# Fitting a minibinder to a lipocalin-like protein

The surface this binder covers is mostly β-strand, with a few loop residues alongside, and it mixes exposed aromatic rings with acidic and basic side chains. It belongs to a lipocalin-like domain-containing protein from Dysgonomonas. The binder is a helical protein of 73 residues.

Target sequence: MKHLSCVLLVVLVISCSSDNENEPEYIDNSLLWGSWYRKDTSVDSTVYIFKTDLCTSEYWETWPTTSKVDSYSWTYKLTKDNIILNDKHERPYKLAGNKLSVFENKSTWIEYTKVE

Starting binder: MSKEEIKKLVIEAMKKALDRGNEQGALALLRRLMEFLGEEKKFPEFLDKVREKIEDGSDEAYDIMYDFLDRLD

Backbone model:
Amino acid sequence: MKHLSCVLLVVLVISCSSDNENEPEYIDNSLLWGSWYRKDTSVDSTVYIFKTDLCTSEYWETWPTTSKVDSYSWTYKLTKDNIILNDKHERPYKLAGNKLSVFENKSTWIEYTKVE
Amino acid sequence: MSKEEIKKLVIEAMKKALDRGNEQGALALLRRLMEFLGEEKKFPEFLDKVREKIEDGSDEAYDIMYDFLDRLD
């Protein structure tokens, strides 16, 4: 049966390819849990809030009054070197003590300080 | 201040915000500029496109806004 041999060959190729799937190895993310603060200018700031599986970025303005201007939430997972947003978008990160640095604008590391 | 002077200041402030990784601050400035100039109806698809990239978790919003500002200069 000609098609049986082709099917077996395709299955073997798929098995080798699955060994080469670029699926990240996810790690425990509990060191990120909490809020991380950055002052952007004298009148605005950004807070990252990491929960078990959800990351929220809040944009705040402090003048003329303090208010939360905007907010976005993504699911996240953590690898050794990246925060993975919505299972798709990698953000390189570094975590050292109370400092979190994220590579966000394709050119610059952005540093946040743990709030609590 | 003239509308032209305000536009120039907002463009510079947006570039600084983008350089600091503050795409939400840059977008807030853009929305205010469009409201100030009465032009928010001319660019609804552009603003929506930027918001969609941010909501997706993509960093492409930086590229889109940088490119827009470079064309205005």

All structures here are models, and each verdict on binding is computed from them rather than measured. Every mutant is compared with the parent, the best design so far. Mutations always refer to binder residues.

## E12->K and E52->K

What follows from reversing a charge in each of helices 1 and 3?

Prediction: The mutant scores far below the parent. Neither glutamate has a lasting contact with the target, yet the mutant cannot be placed reliably. Contacts do not explain this, though the shift in overall charge might.

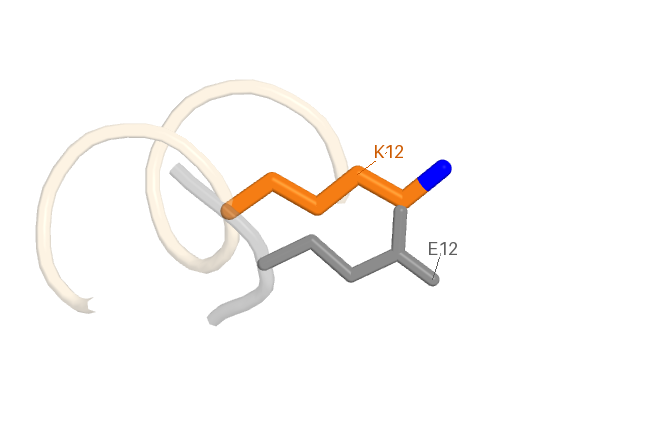
E12->K, with no target residue near enough to draw; close-ups show old side chains in gray, new ones in orange and target residues in blue. Dashes in these pictures mark polar contacts in a single prediction; only those that persist from model to model count as bonds in the text.

## D56->F

How does an aromatic ring fare at the end of helix 3?

Prediction: It scores far below the parent. D56 lies against target H89 and hydrogen-bonds to it, while its backbone bonds to target N86. Phenylalanine cannot make the side-chain bond, which may be why the model finds no dependable binding position.

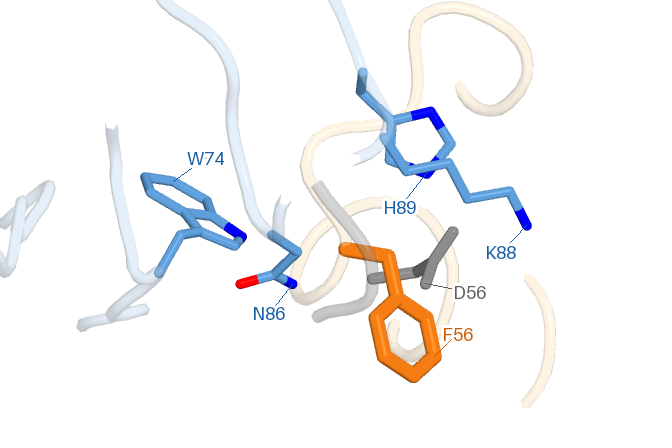
D56->F with target W74, N86, K88 and H89.

## N22->F and E55->K

What about phenylalanine in the loop after helix 1, plus lysine in helix 3?

Prediction: Together they score below the parent. F22 still touches target D40 but loses the asparagine's hydrogen bond to D44 and its contact with Y59. K55 keeps the contacts with target Y72 and W74 and adds a backbone bond to N86. The loss at 22 is a plausible cause, but neither mutation is isolated.

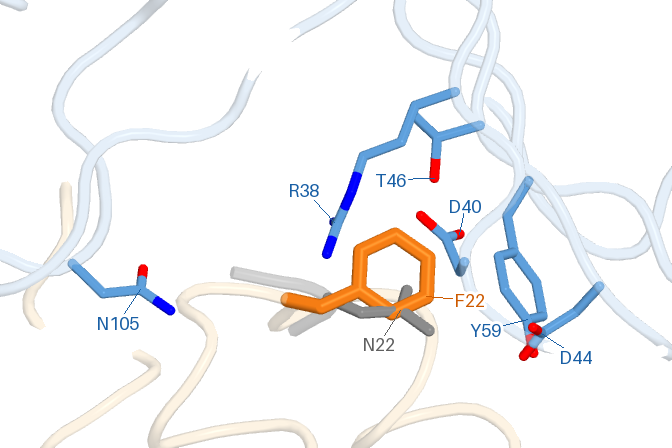
N22->F with target R38, D40, D44 and Y59.

## S58->A

Does removing a hydroxyl from the loop before helix 4 matter?

Prediction: The alanine mutant scores far below the parent, with no settled placement. S58 rests against target H89. Serine often stabilizes the start of a helix, so its role may be to shape the binder.

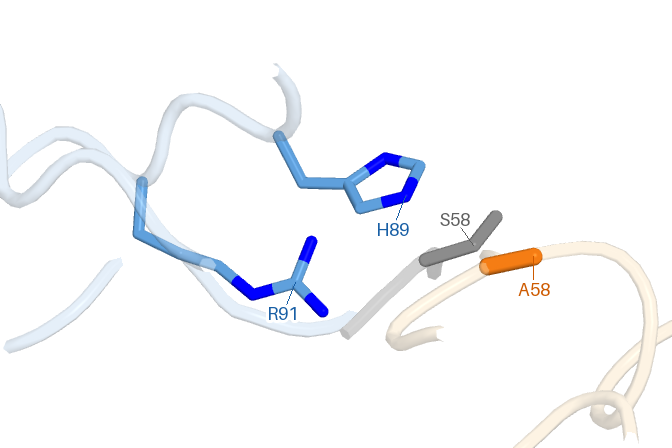
S58->A with target H89 and R91.

## D59->E

What does a longer acid do at the start of helix 4?

Prediction: This mutant scores above the parent and replaces it. D59 forms a salt bridge with target K106. E59 instead pairs with target R91, lies against N105 and hydrogen-bonds to its backbone, and binder Y66 also gains a bond to N105. The extra reach seems to outweigh the nearby negative charge of target E104 and some contacts lost by binder R20 and N22.

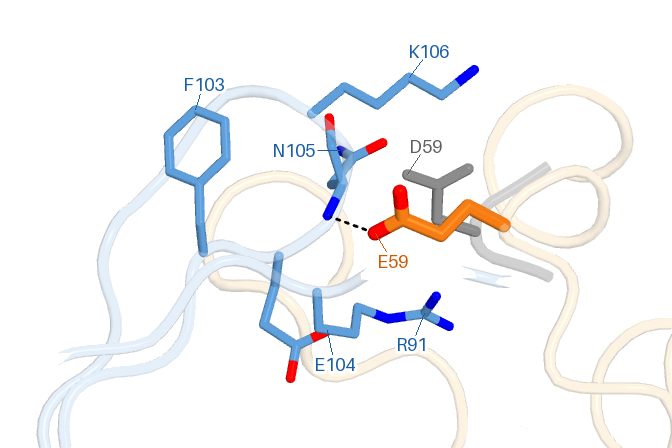
D59->E with target R91, E104, N105 and K106.

## Q24->N and S58->N

How do asparagines in helix 2 and the loop before helix 4 perform?

Prediction: The pair scores far below the parent and has no reliable placement. Q24 hydrogen-bonds to target S57 and lies against Y59 and Y72, while S58 only grazes target H89 and R91. A shorter residue at 24 may fall short of the tyrosines, but either mutation could be responsible.

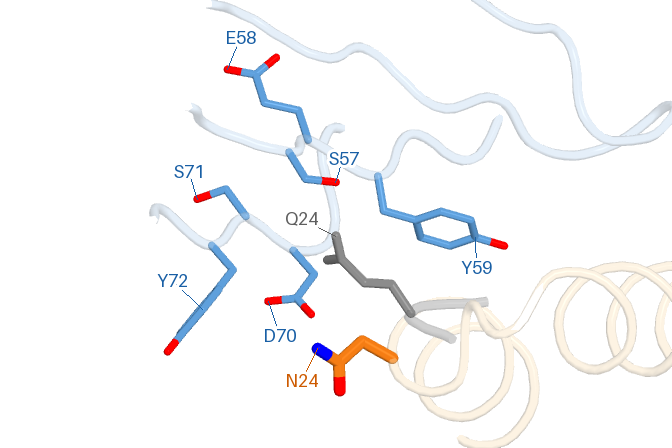
Q24->N with target S57, Y59 and Y72.

## E55->A

What happens when this helix 3 glutamate is trimmed?

Prediction: The result scores far below the parent. E55 leans on target Y72, and with alanine the model cannot settle on a complex. Reduced cover of the ring is a possible, unproven reason.

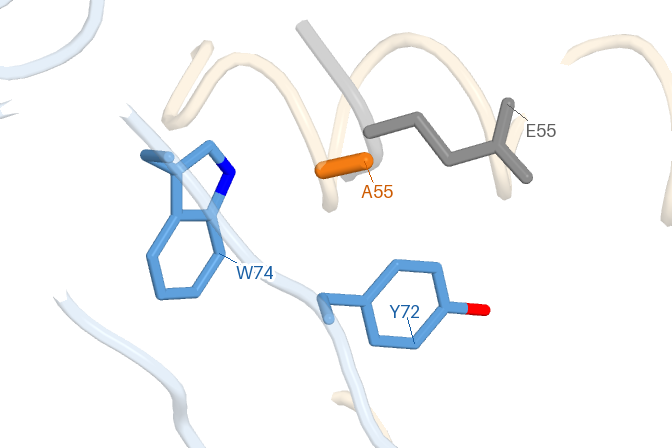
E55->A with target Y72 and W74.

## N22->D

How does an acid compare with an amide in the loop after helix 1?

Prediction: Aspartate scores far below the parent, leaving the binding position uncertain. N22 sits against target D40, with D44 nearby. The new side chain has nearly the same shape, so repulsion from these acids is the likely cause.

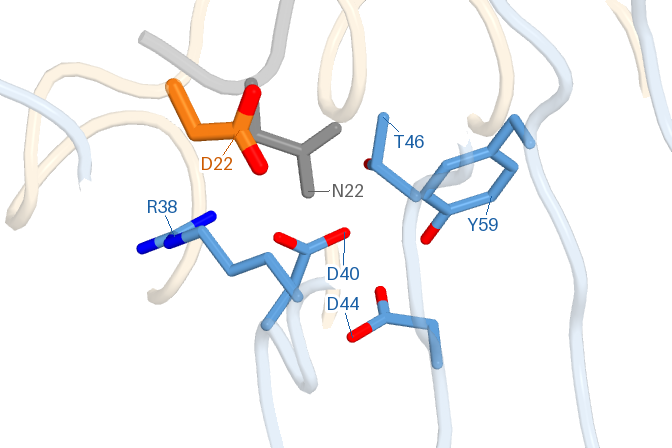
N22->D with target D40, D44 and Y59.

## A28->V and S58->N

What comes of valine in helix 2 with asparagine at loop position 58?

Prediction: This combination scores far below the parent and yields no trustworthy complex. A28 just brushes target Y59 and E61, and S58 brushes H89 and R91. Either larger residue might crowd its site, but their effects cannot be separated.

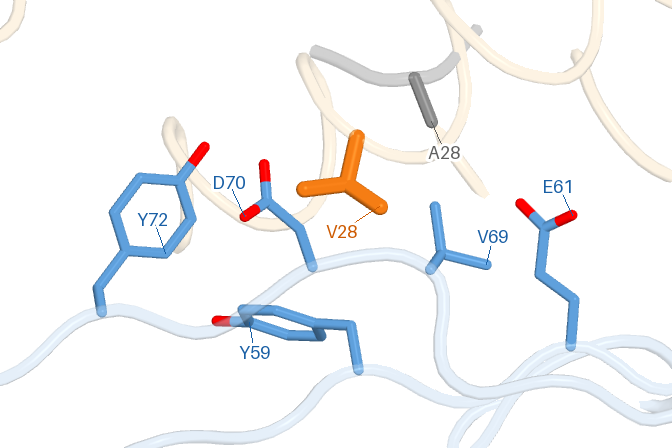
A28->V with target Y59, E61 and Y72.

## F46->K

What does swapping a helix 3 ring for a charge do?

Prediction: The mutant scores about level with the parent, which stays. Neither residue at 46 keeps contact with the target. Binder R51 gains a salt bridge to target D70 and a hydrogen bond to Y72, without a clear net benefit.

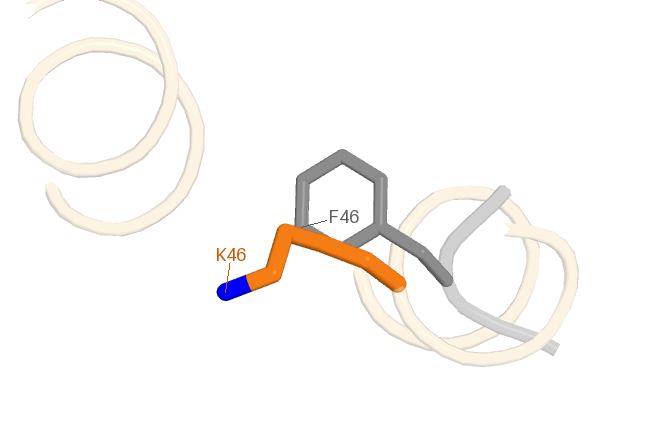
F46->K, with no target residue near enough to draw.

## R51->F and I54->Q

How does helix 3 respond to a new ring and a new amide?

Prediction: With both, the design scores far below the parent and cannot be positioned confidently. R51 only skims target Y72, whereas I54 rests on it and bonds through its backbone to W74. Glutamine probably suits the ring less well than isoleucine, though F51 may contribute.

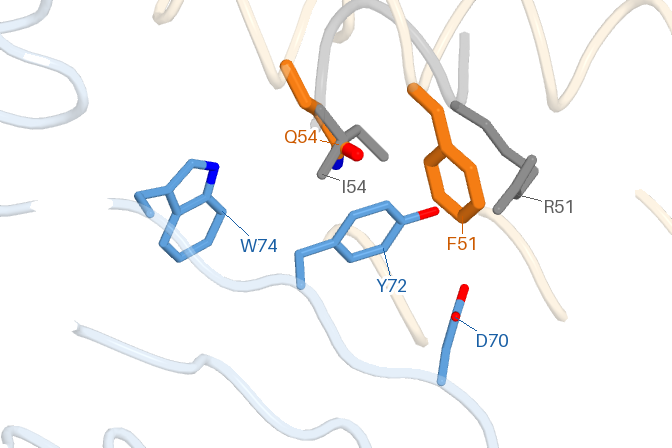
R51->F and I54->Q with target D70, Y72 and W74.

## S58->N

What does this loop mutation do alone?

Prediction: On its own it scores far below the parent, again without a settled placement. It could therefore account for both earlier double mutants that contain it. Serine's faint contacts with target H89 and R91 hardly explain so large a loss, which suggests a role in loop shape.

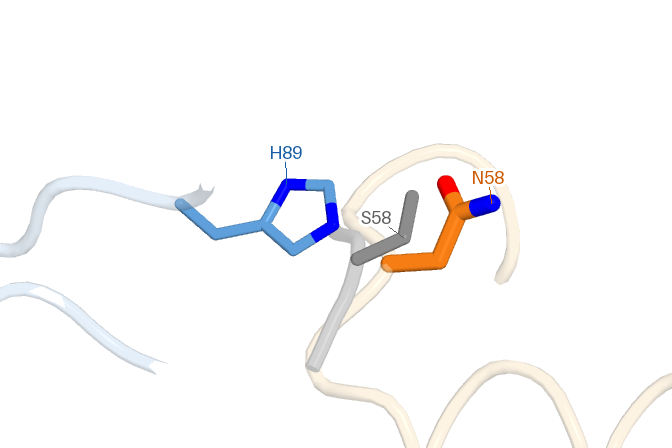
S58->N with target H89.

## D56->L

How does leucine fare at the end of helix 3?

Prediction: Leucine scores far below the parent, and no reliable complex emerges. Like phenylalanine, it cannot replace the aspartate's hydrogen bond to target H89. It is much closer to aspartate in size, so polarity appears to matter more than bulk.

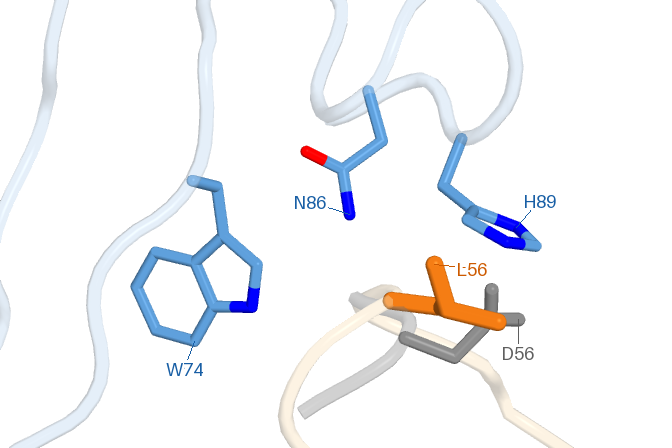
D56->L with target W74, N86 and H89.

## R32->Q

What is the effect of removing this helix 2 charge?

Prediction: The neutral version scores far below the parent. R32 forms a salt bridge with target E61, while Q32 makes no lasting contact. Elsewhere, binder R20 takes over from N22 against target D40, and Y66 loses its bond to target N105. The salt bridge seems to hold the wider interface in register.

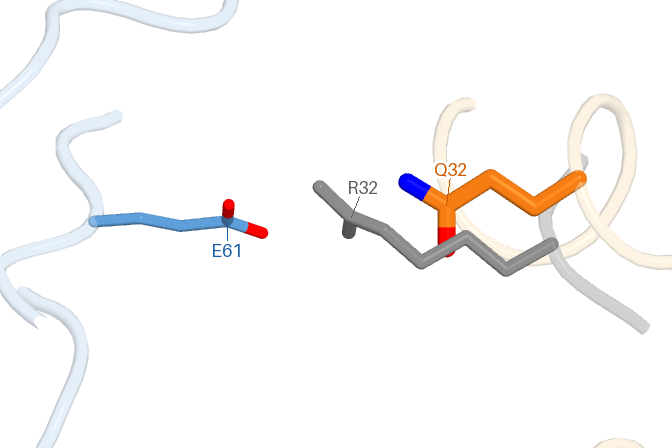
R32->Q with target E61.

## E55->A and E59->Q

What if helices 3 and 4 each give up an acid?

Prediction: The double mutant scores far below the parent, its placement unresolved. E55 touches target Y72, and E59 makes a salt bridge to target R91 that glutamine cannot. Since E55->A alone already costs this parent heavily, the share due to Q59 is unknown.

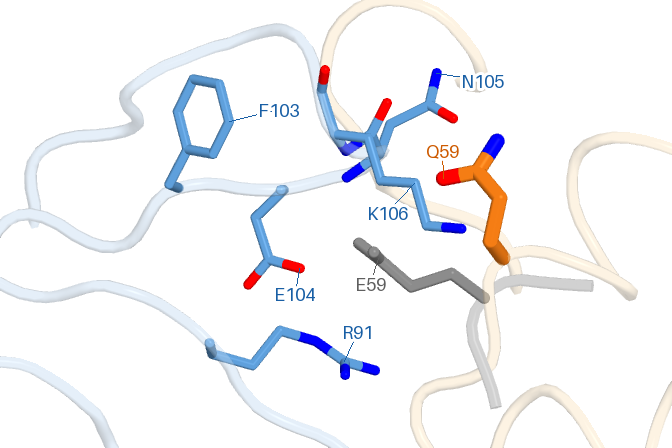
E59->Q with target R91, E104, N105 and K106.

## Q24->I and L29->K

What do a new hydrophobic residue and a new charge do in helix 2?

Prediction: They score above the parent, and both carry forward. I24 gives up the hydrogen bond to target S57 but lies against Y59, D70 and Y72. L29 has no regular target contact, whereas K29 forms a salt bridge with D44 and a hydrogen bond to Y59. Binder N22 now bonds to target D40, and both N22 and A28 meet Y59. Covering rings and pairing charges both make chemical sense, but neither mutation can take sole credit.

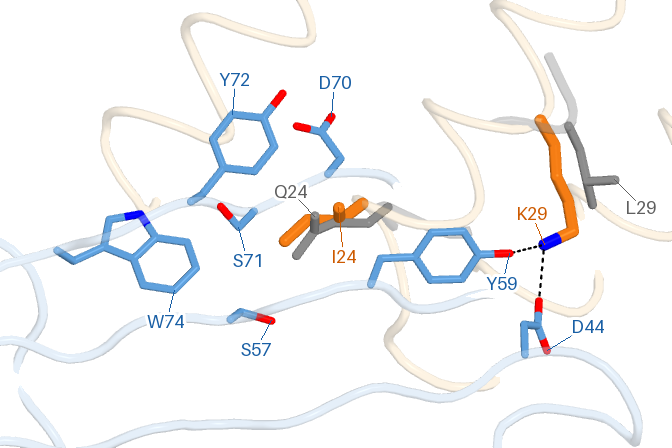
Q24->I and L29->K with target D44, S57, Y59, D70 and Y72.

## F43->Y and S58->N

How does the new parent take mutations in two loops?

Prediction: The mutant scores far below it and has no dependable binding position. F43 makes no lasting target contact, and S58 only grazes target H89 and R91. Earlier results cast suspicion on N58, but Y43 may add to the loss.

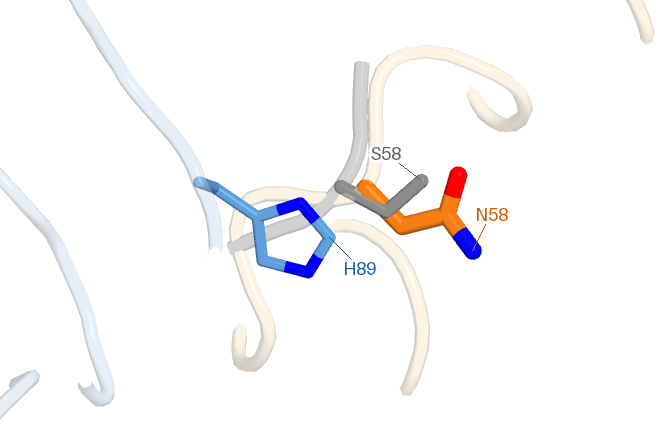
S58->N with target H89.

## S58->N

What does this mutation do alone in the new parent?

Prediction: It scores below the parent, a smaller drop than before. N58 rests against target H89, while binder D56 loses its close fit and backbone bond to that histidine. Binder G21 also loses its bond to target R38, although E23 gains a salt bridge to R91. Asparagine appears to unsettle the turn around H89.

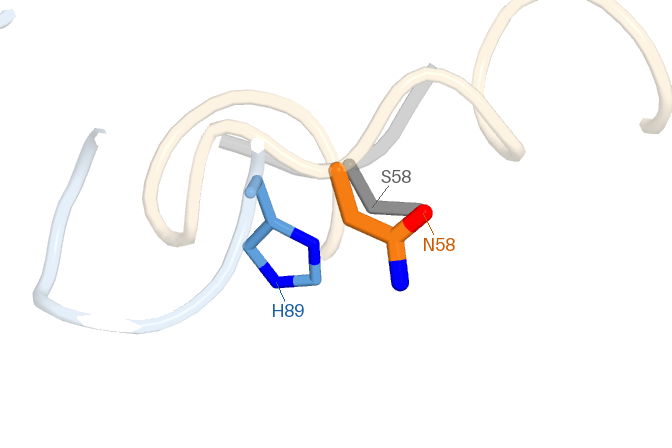
S58->N with target H89.

## E55->A

How does alanine in helix 3 fare in this parent?

Prediction: It scores roughly the same as the parent, which is kept. A55 still touches target Y72, retains the backbone bond to N86 and adds one to W74, while binder D56 and E59 loosen against target H89 and K106. The glutamate side chain is thus not always needed, perhaps because the revised helix 2 now steadies the complex.

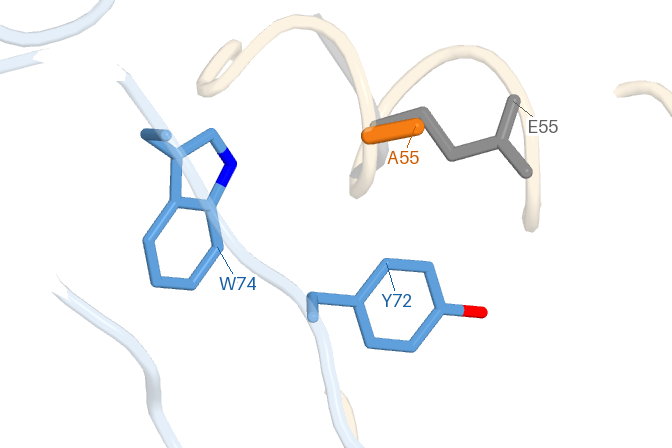
E55->A with target Y72 and W74.

## The best design

The best design combines D59->E, Q24->I and L29->K. It scores far above the starting binder, with a confidently predicted interface.

Final binder: MSKEEIKKLVIEAMKKALDRGNEIGALAKLRRLMEFLGEEKKFPEFLDKVREKIEDGSEEAYDIMYDFLDRLD

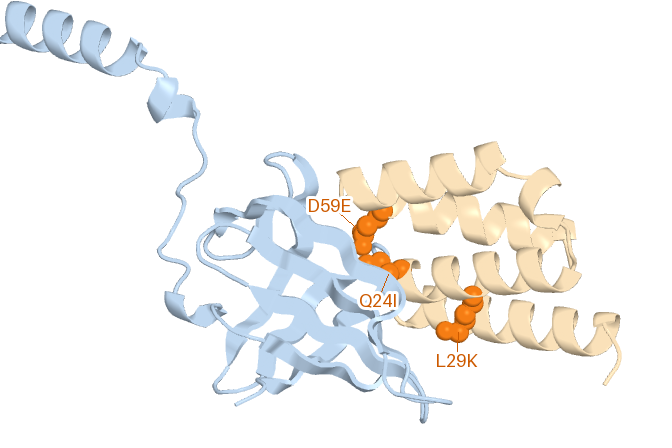
The final complex, target in pale blue and binder in pale orange, with side chains that differ from the start as orange spheres.

## What this target wants

The predictions favor nonpolar cover for target Y59 and Y72, supplied by binder I24, A28 and I54, surrounded by matched charges. Binder K29, R31 and R32 pair with target D44, D70 and E61 respectively, and R32 has the most direct support. Position 22 is best left a neutral, polar asparagine beside target D40.

Across the interface, the models favor glutamate at binder 59 to reach target R91, aspartate at 56 to bond with H89, and serine at 58. Binder Y62 and Y66 meet target N105, and the binder's backbone bonds to target R38, W74, N86 and R91. Position 46 accepts lysine, while tolerance at 55 depends on the rest of the design.

The predictions argue against an acid at 22, hydrophobic residues at 56, alanine or asparagine at 58, and loss of the charge at 32. Charge reversals away from the interface, such as those at 12 and 52 together, also call for caution.